# Designing a minibinder against a YqcC family protein

A phenylalanine on a helix of the target offers the only aromatic ring at this site, with small residues to one side and mostly charged and polar ones to the other. The target is a YqcC family protein from Cellvibrionaceae, possibly a single domain of it, and the binder is a 69-residue minibinder that meets it with two helices.

Target sequence: MNKQRAAIAVLLFKLETELRELQLWQNQPPSKEALASTQPFCLDTLELHQWLQFVFIKRISQLLDSGGALPNRCDITPYAEEYWPSSDSSFESLLSCLRQLDAAFVDNG

Starting binder sequence: MESFDELWDELLKVFREWRKEAKKIGKKEGTLSRKTIRKEYRRALRKYERRALKILKKMEAAEAKEKAQ

Backbone model:
Amino acid sequence: MNKQRAAIAVLLFKLETELRELQLWQNQPPSKEALASTQPFCLDTLELHQWLQFVFIKRISQLLDSGGALPNRCDITPYAEEYWPSSDSSFESLLSCLRQLDAAFVDNG
Amino acid sequence: MESFDELWDELLKVFREWRKEAKKIGKKEGTLSRKTIRKEYRRALRKYERRALKILKKMEAAEAKEKAQ
């Protein structure tokens, strides 16, 4: 749905801003080998913020630009809430953005 | 009236402009306090988000018009 694609694009914009505000946005990309991980979230080779920046945002942006099919589920929130526990309120805005993204992908409208 | 494709191009332009400003803010991270840098990112977010949401409203209207036909 075109509304879904637009909503996801705005949420990616917000996600990048949240990562930059937390100083988790980096200039140097991970190695090609690290990015080639077959584990969920590249959890064996990447920090979660690196996966978000160099894998998730990049891949979804490419699909949006090309009009390609979006995944119908991302399920980032369960892992992110374990990675950044709710006891640390500094990540609350980032986690809220990730919850909205997960919900947006499930909306088949 | 603007088509969905035209509105999509407008949205991408807003995103590109914001990213250009975000890069400028990022270059200051070594010279300005973390508090000041966060304020600059928040200001940029408010400006560009308002523009993006206006375009989103137009896209919703355009989609509803097409479905009604």

All structures and all gains or losses in binding described here come from computation, and none has been checked by experiment. Each variant makes one change to the current lead, the best design up to that point, and is compared with it. The starting binder is the first lead.

## Gly26Leu

Binder Gly26, in the first helix, has no lasting contact with the target. With leucine here, the design is predicted to bind worse, and the change is dropped. The variant cannot be placed reliably on the target. Glycine allows tight packing and backbone shapes that leucine does not, so the cost may lie in the binder's own fold.

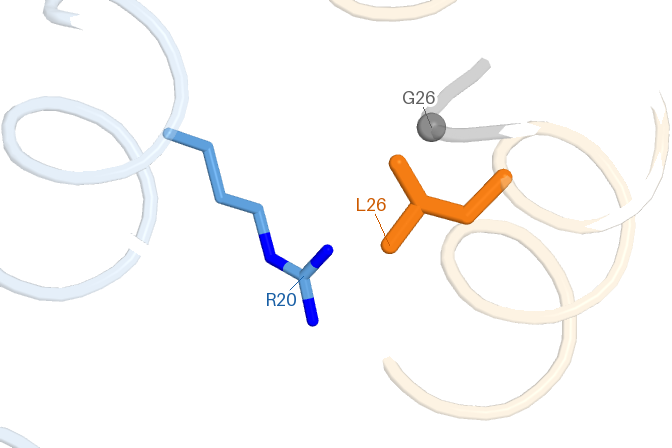
Gly26Leu near target Arg20, with the old side chain in gray, the new one in orange and target residues in blue. In every panel, a dashed line is a polar contact in that particular model; only those that persist from model to model count as bonds in the text.

## Tyr41Leu

Tyr41, in the binder's second helix, lies against target Arg20 and Glu21. The modelled interaction gets weaker when it becomes leucine, so tyrosine stays. No dependable bound structure emerges. A flat ring with a polar tip probably covers these long, charged side chains better than a shorter, branched hydrocarbon.

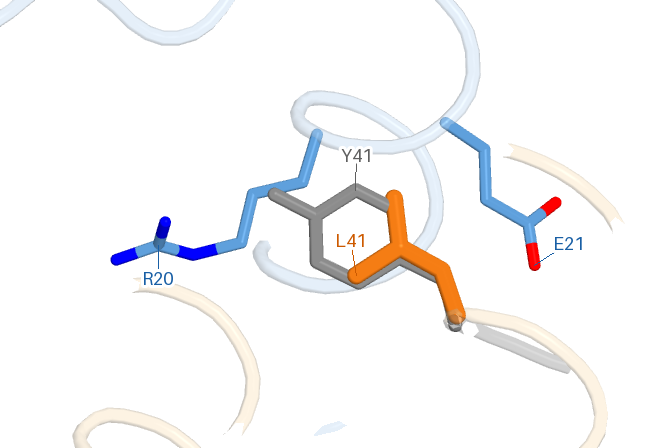
Tyr41Leu with target Arg20 and Glu21.

## Trp18Lys

From the first helix, binder Trp18 spans target Phe13, Glu16 and Thr17. Predicted affinity decreases with lysine, and the lead is unchanged. The variant's position on the target is uncertain. Lysine could in principle pair with Glu16, but a thin, flexible chain is probably a poor substitute for a broad ring beside Phe13.

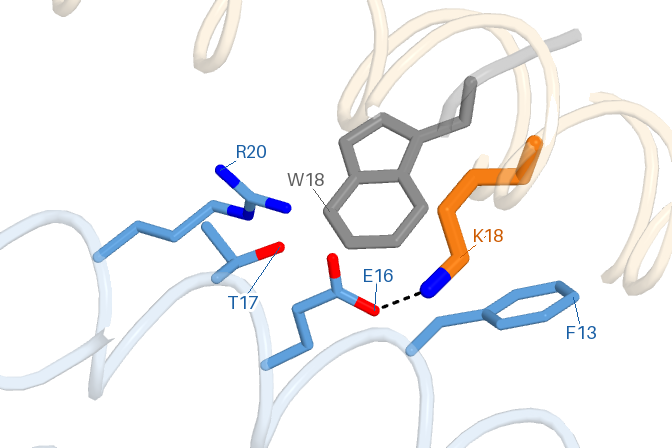
Trp18Lys with target Phe13, Glu16, Thr17 and Arg20.

## Lys67Gln

Binder Lys67, near the end of the second helix, only grazes target Met1. Glutamine leaves predicted affinity about the same and is not adopted. Its contacts cannot be established, but the result suggests that a positive charge at this fringe of the interface matters little.

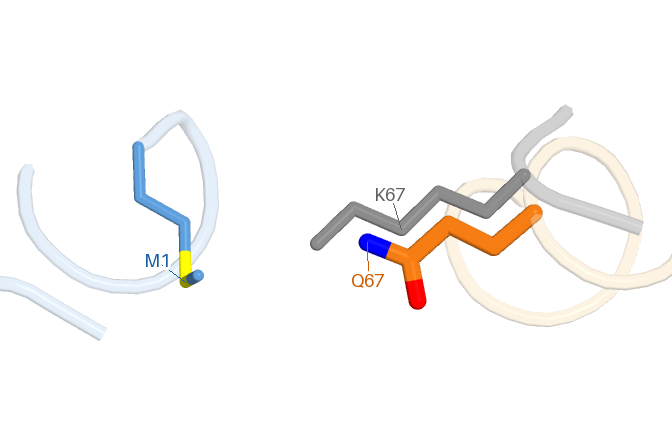
Lys67Gln with target Met1, the variant overlaid on the earlier design's pose.

## Glu17Gln

Glu17 sits in the binder's first helix without a consistent partner on the target. Swapping its acid for an amide makes no appreciable difference to the modelled interaction, and the current lead stands. Although the variant has no well-defined placement, a neutral result is reasonable for a conservative change away from the contact surface.

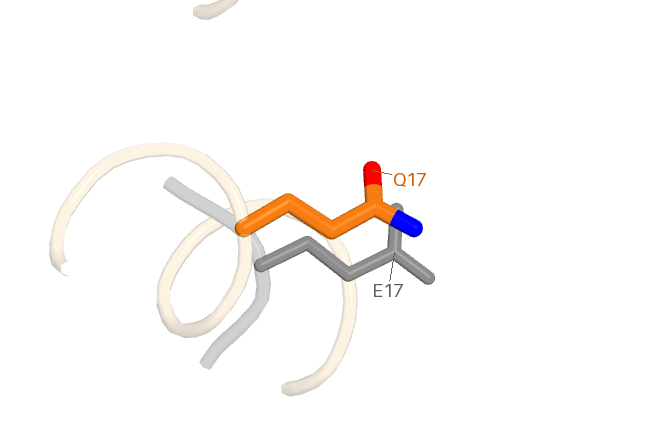
Glu17Gln, with no target residue close enough to be drawn.

## Glu49Arg

Binder Glu49, in the second helix, rests against target Lys14 and forms a salt bridge with it. Arginine is expected to reduce affinity and is not kept. The bound arrangement is unresolved. Reversing the charge removes the partner of Lys14 and could put two positive groups side by side, a plausible source of the loss.

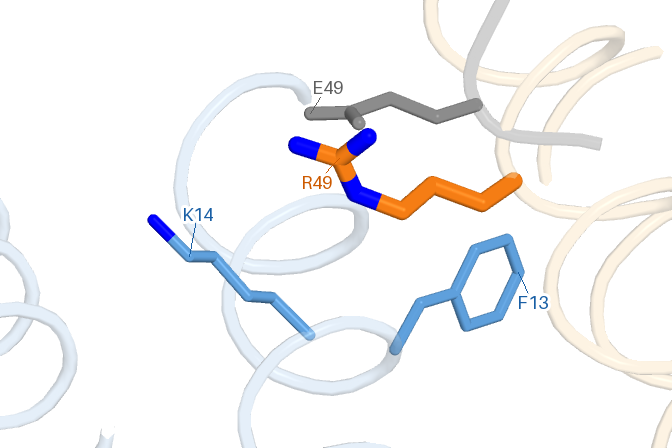
Glu49Arg with target Phe13 and Lys14.

## Glu63Arg

Late in the second helix, binder Glu63 makes a hydrogen bond to the backbone of target Lys3. The arginine variant is predicted to bind worse, so the starting design remains the lead. Its contacts cannot be read with confidence. A long, positive side chain may be hard to accommodate so close to Lys3 and the target's amino terminus.

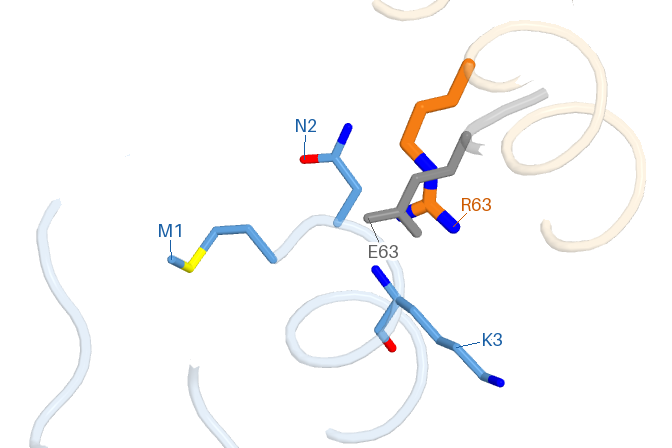
Glu63Arg with target Met1, Asn2 and Lys3.

## Glu63Ala

The same binder glutamate, with its hydrogen bond to the target Lys3 backbone, is now cut back to alanine. The modelled interaction gets much stronger, and this variant becomes the current lead.

Ala63 itself has no steady contact, but others rearrange. Binder Trp18 leaves target Glu16, reaches Lys14 and forms a hydrogen bond with Thr17. Binder Arg19 meets target Phe13, while binder Trp8 loses target Arg5 and Leu64. Since arginine is unfavorable here, simply removing the negative charge is unlikely to be the explanation. A small, helix-favoring residue may let the whole binder settle more comfortably.

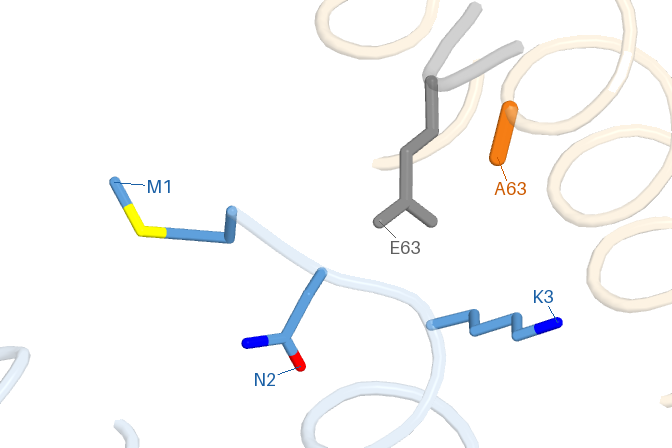
Glu63Ala with target Met1, Asn2 and Lys3.

## Glu49Tyr

In the lead carrying Ala63, binder Glu49 still touches target Lys14 and pairs with its charge. Tyrosine brings a large drop in predicted affinity and is discarded. The model gives no trustworthy picture of the complex. Even with target Phe13 nearby, an added ring apparently cannot make up for the lost carboxylate, and its bulk may be a further burden.

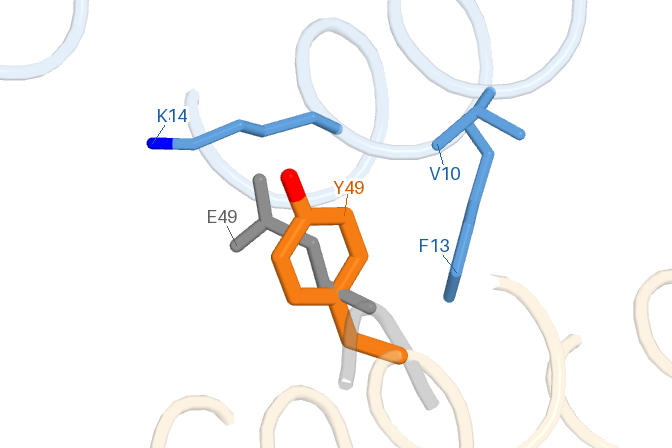
Glu49Tyr with target Val10, Phe13 and Lys14.

## Arg38Tyr

Binder Arg38, in the second helix, lies alongside target Glu21. With tyrosine in its place the design is predicted to bind far worse, so arginine is retained. Where the variant sits is unclear. A rigid, neutral ring probably complements this acidic residue less well than a flexible, positive chain.

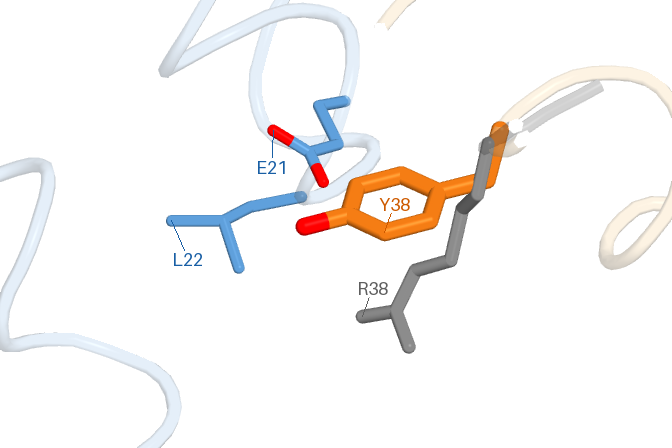
Arg38Tyr with target Glu21 and Leu22, the variant overlaid on the earlier design's pose.

## Arg19Asn

Arg19, in the binder's first helix, touches target Phe13 and makes a salt bridge with Glu16. Asparagine is expected to reduce affinity sharply, and the lead stays as it is. No reliable contacts can be assigned. Asparagine is uncharged, much shorter and less suited to a helix, so it probably gives up both interactions.

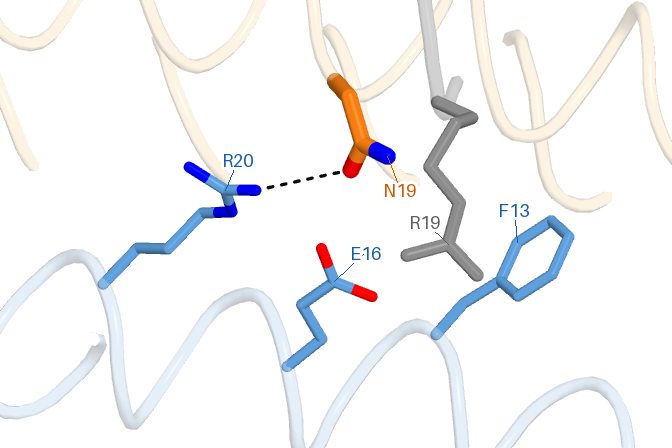
Arg19Asn with target Phe13, Glu16 and Arg20.

## Glu49Ser

This change replaces binder Glu49, the salt-bridge partner of target Lys14, with a small polar residue. The modelled interaction gets much weaker, and glutamate is kept. Again the binder has no settled placement. Arginine, tyrosine and serine differ widely in size yet all lose ground, which points to the charge and reach of glutamate as the useful features.

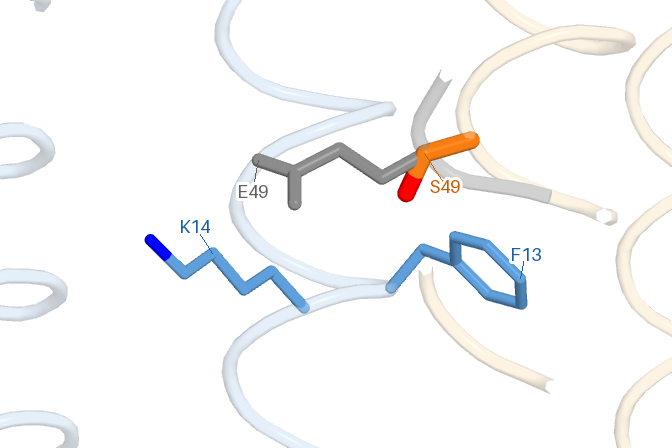
Glu49Ser with target Phe13 and Lys14.

## Arg38Gln

Here binder Arg38, which contacts target Glu21, becomes glutamine. Predicted affinity decreases steeply, and the variant is set aside. Its binding geometry is uncertain. Glutamine is flexible and polar but, like tyrosine, is no substitute, suggesting that the positive charge of arginine, perhaps with its length, is what suits Glu21.

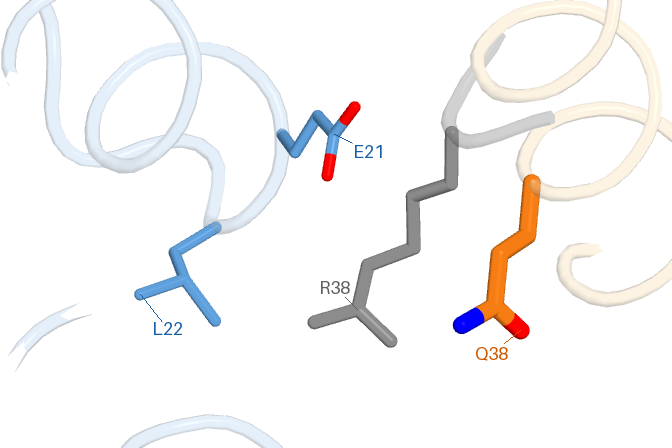
Arg38Gln with target Glu21 and Leu22.

## Glu60Asn

Binder Glu60, in the second helix, leans against target Lys3. The asparagine variant is predicted to bind much worse and is not carried forward. It yields no clear bound structure. Glu60 shows no salt bridge, so its contact alone does not explain so large an effect. Loss of general charge attraction or a less stable helix could contribute.

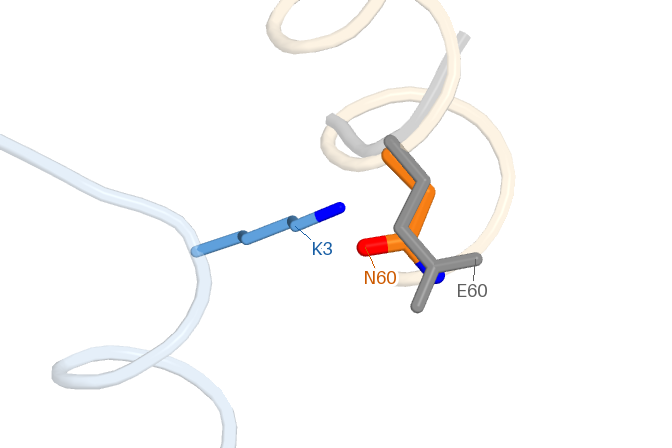
Glu60Asn with target Lys3, the variant overlaid on the earlier design's pose.

## Leu45Ala

Leu45, midway along the binder's second helix, presses against target Lys14 and Thr17. Trimming it to alanine increases predicted affinity, and the new lead carries both Ala45 and Ala63.

Ala45 touches only Thr17, and the binder shifts on the target. Binder Trp8 gains target Ala9, while binder Leu11 loses target Ala6. Binder Trp18 gives up Lys14 and its hydrogen bond to Thr17, instead lying against Thr17 and Glu16. Leucine may have been too bulky for this spot, with its removal allowing the helices to fit together differently.

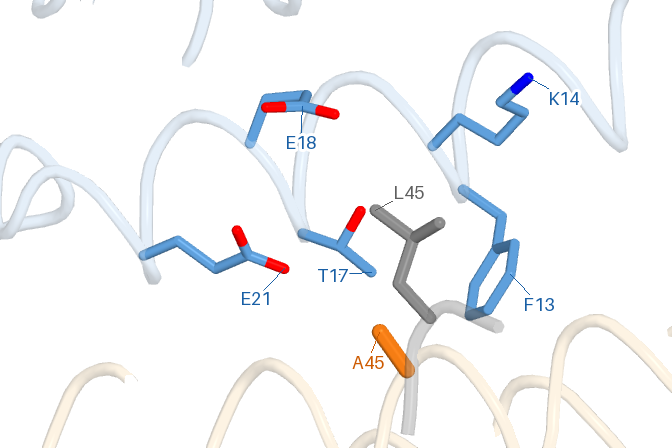
Leu45Ala with target Phe13, Lys14, Thr17, Glu18 and Glu21.

## Phe15His

In the current lead, Phe15 of the binder's first helix covers target Ala9, Val10 and Phe13. Histidine makes the modelled interaction far weaker, so phenylalanine stays. The variant cannot be positioned with confidence. All three partners are nonpolar, and a smaller ring whose nitrogens need hydrogen bonds is probably costly to bury among them.

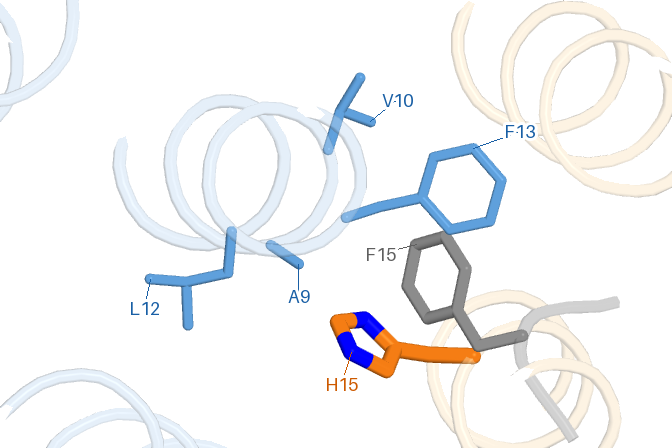
Phe15His with target Ala9, Val10, Leu12 and Phe13.

## Tyr41Lys

Binder Tyr41 continues to lie across target Arg20 and Glu21. Lysine is expected to reduce affinity greatly and is rejected. The resulting complex is poorly defined. Any attraction to Glu21 could be offset by repulsion from Arg20, but the feature shared with the leucine variant is loss of the tyrosine ring, which seems the likelier cause.

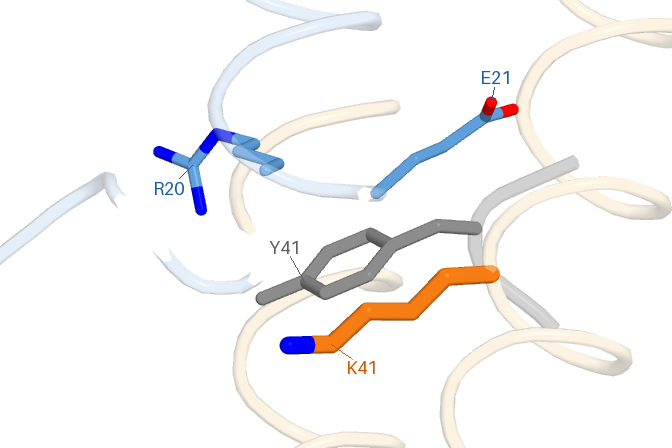
Tyr41Lys with target Arg20 and Glu21.

## Trp18Tyr

Binder Trp18 now contacts target Phe13, Glu16, Thr17 and Arg20. With tyrosine the design is predicted to bind far better, and it takes over as the current lead.

Tyr18 keeps the same partners. Elsewhere, binder Phe4 gains target Ala6, binder Arg19 lies closely against target Glu16, and binder Ile37 reaches target Gln23, while binder Phe15 loses target Val10. Taken with the lysine result, this suggests that the position needs an aromatic face, and that a smaller ring lets both ends of the interface close up.

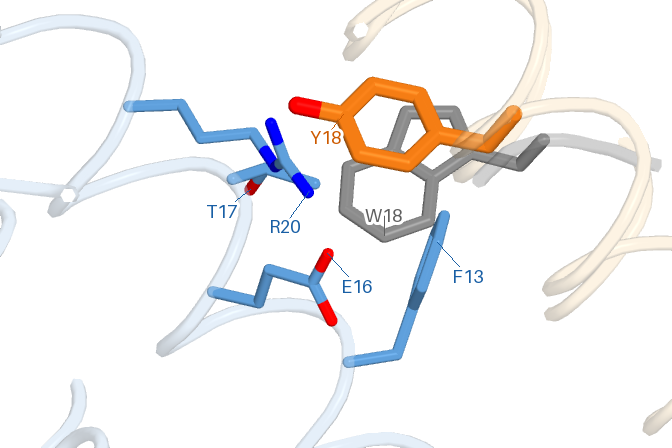
Trp18Tyr with target Phe13, Glu16, Thr17 and Arg20.

## The resulting complex

The best design overall combines Glu63Ala, Leu45Ala and Trp18Tyr. It is predicted to bind far better than the starting binder, and its interface is modelled with confidence.

Final binder sequence: MESFDELWDELLKVFREYRKEAKKIGKKEGTLSRKTIRKEYRRAARKYERRALKILKKMEAAAAKEKAQ

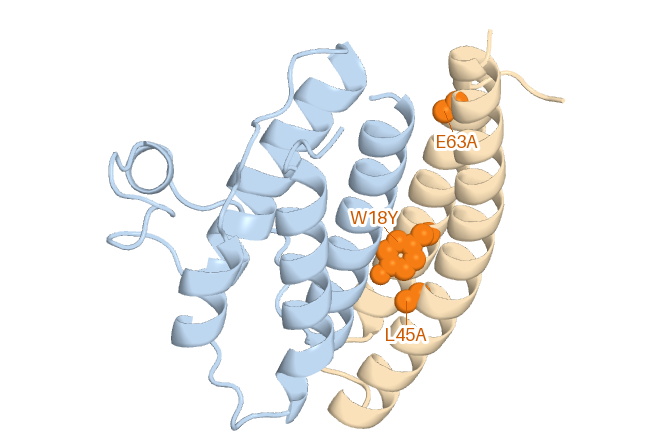
The whole final complex, with the target in pale blue, the binder in pale orange and the side chains that differ from the start as orange spheres.

## What this target wants from a binder

The predictions favor aromatic rings around target Phe13, supplied by binder Phe15, Tyr18 and Tyr48. Position 15 does better with phenylalanine than with polar histidine, and position 18 does best with tyrosine among the residues tried. Binder Tyr41 provides another favored ring across target Arg20 and Glu21. Binder Phe4, Trp8, Leu11, Leu56 and Met59 cover the patch around target Ala6, Ala9 and Val10, though these positions, like Tyr48, are untested.

Around the rings, the models favor long, charged side chains. In the final complex, binder Arg19 forms a salt bridge with target Glu16, and binder Arg38 and the untested Arg42 do so with target Glu21. Glutamate is preferred at binder position 60, beside target Lys3, and at position 49. Glu49 ends up touching target Phe13 and hydrogen bonding to Thr17, near the like charge of Glu18, so its earlier pairing with Lys14 may not describe its role in the final design.

Small side chains are favored at binder position 45, facing target Thr17, and at position 63, which finally touches target Lys3. The predictions argue against bulk at those positions or at Gly26, against removing the rings at 15, 18 and 41 or making the one at 15 polar, and against giving up the charges at 19, 38, 49 and 60. Every retained change makes a side chain smaller and alters contacts elsewhere, which suggests that this target rewards the fit of the whole binder more than any single added contact.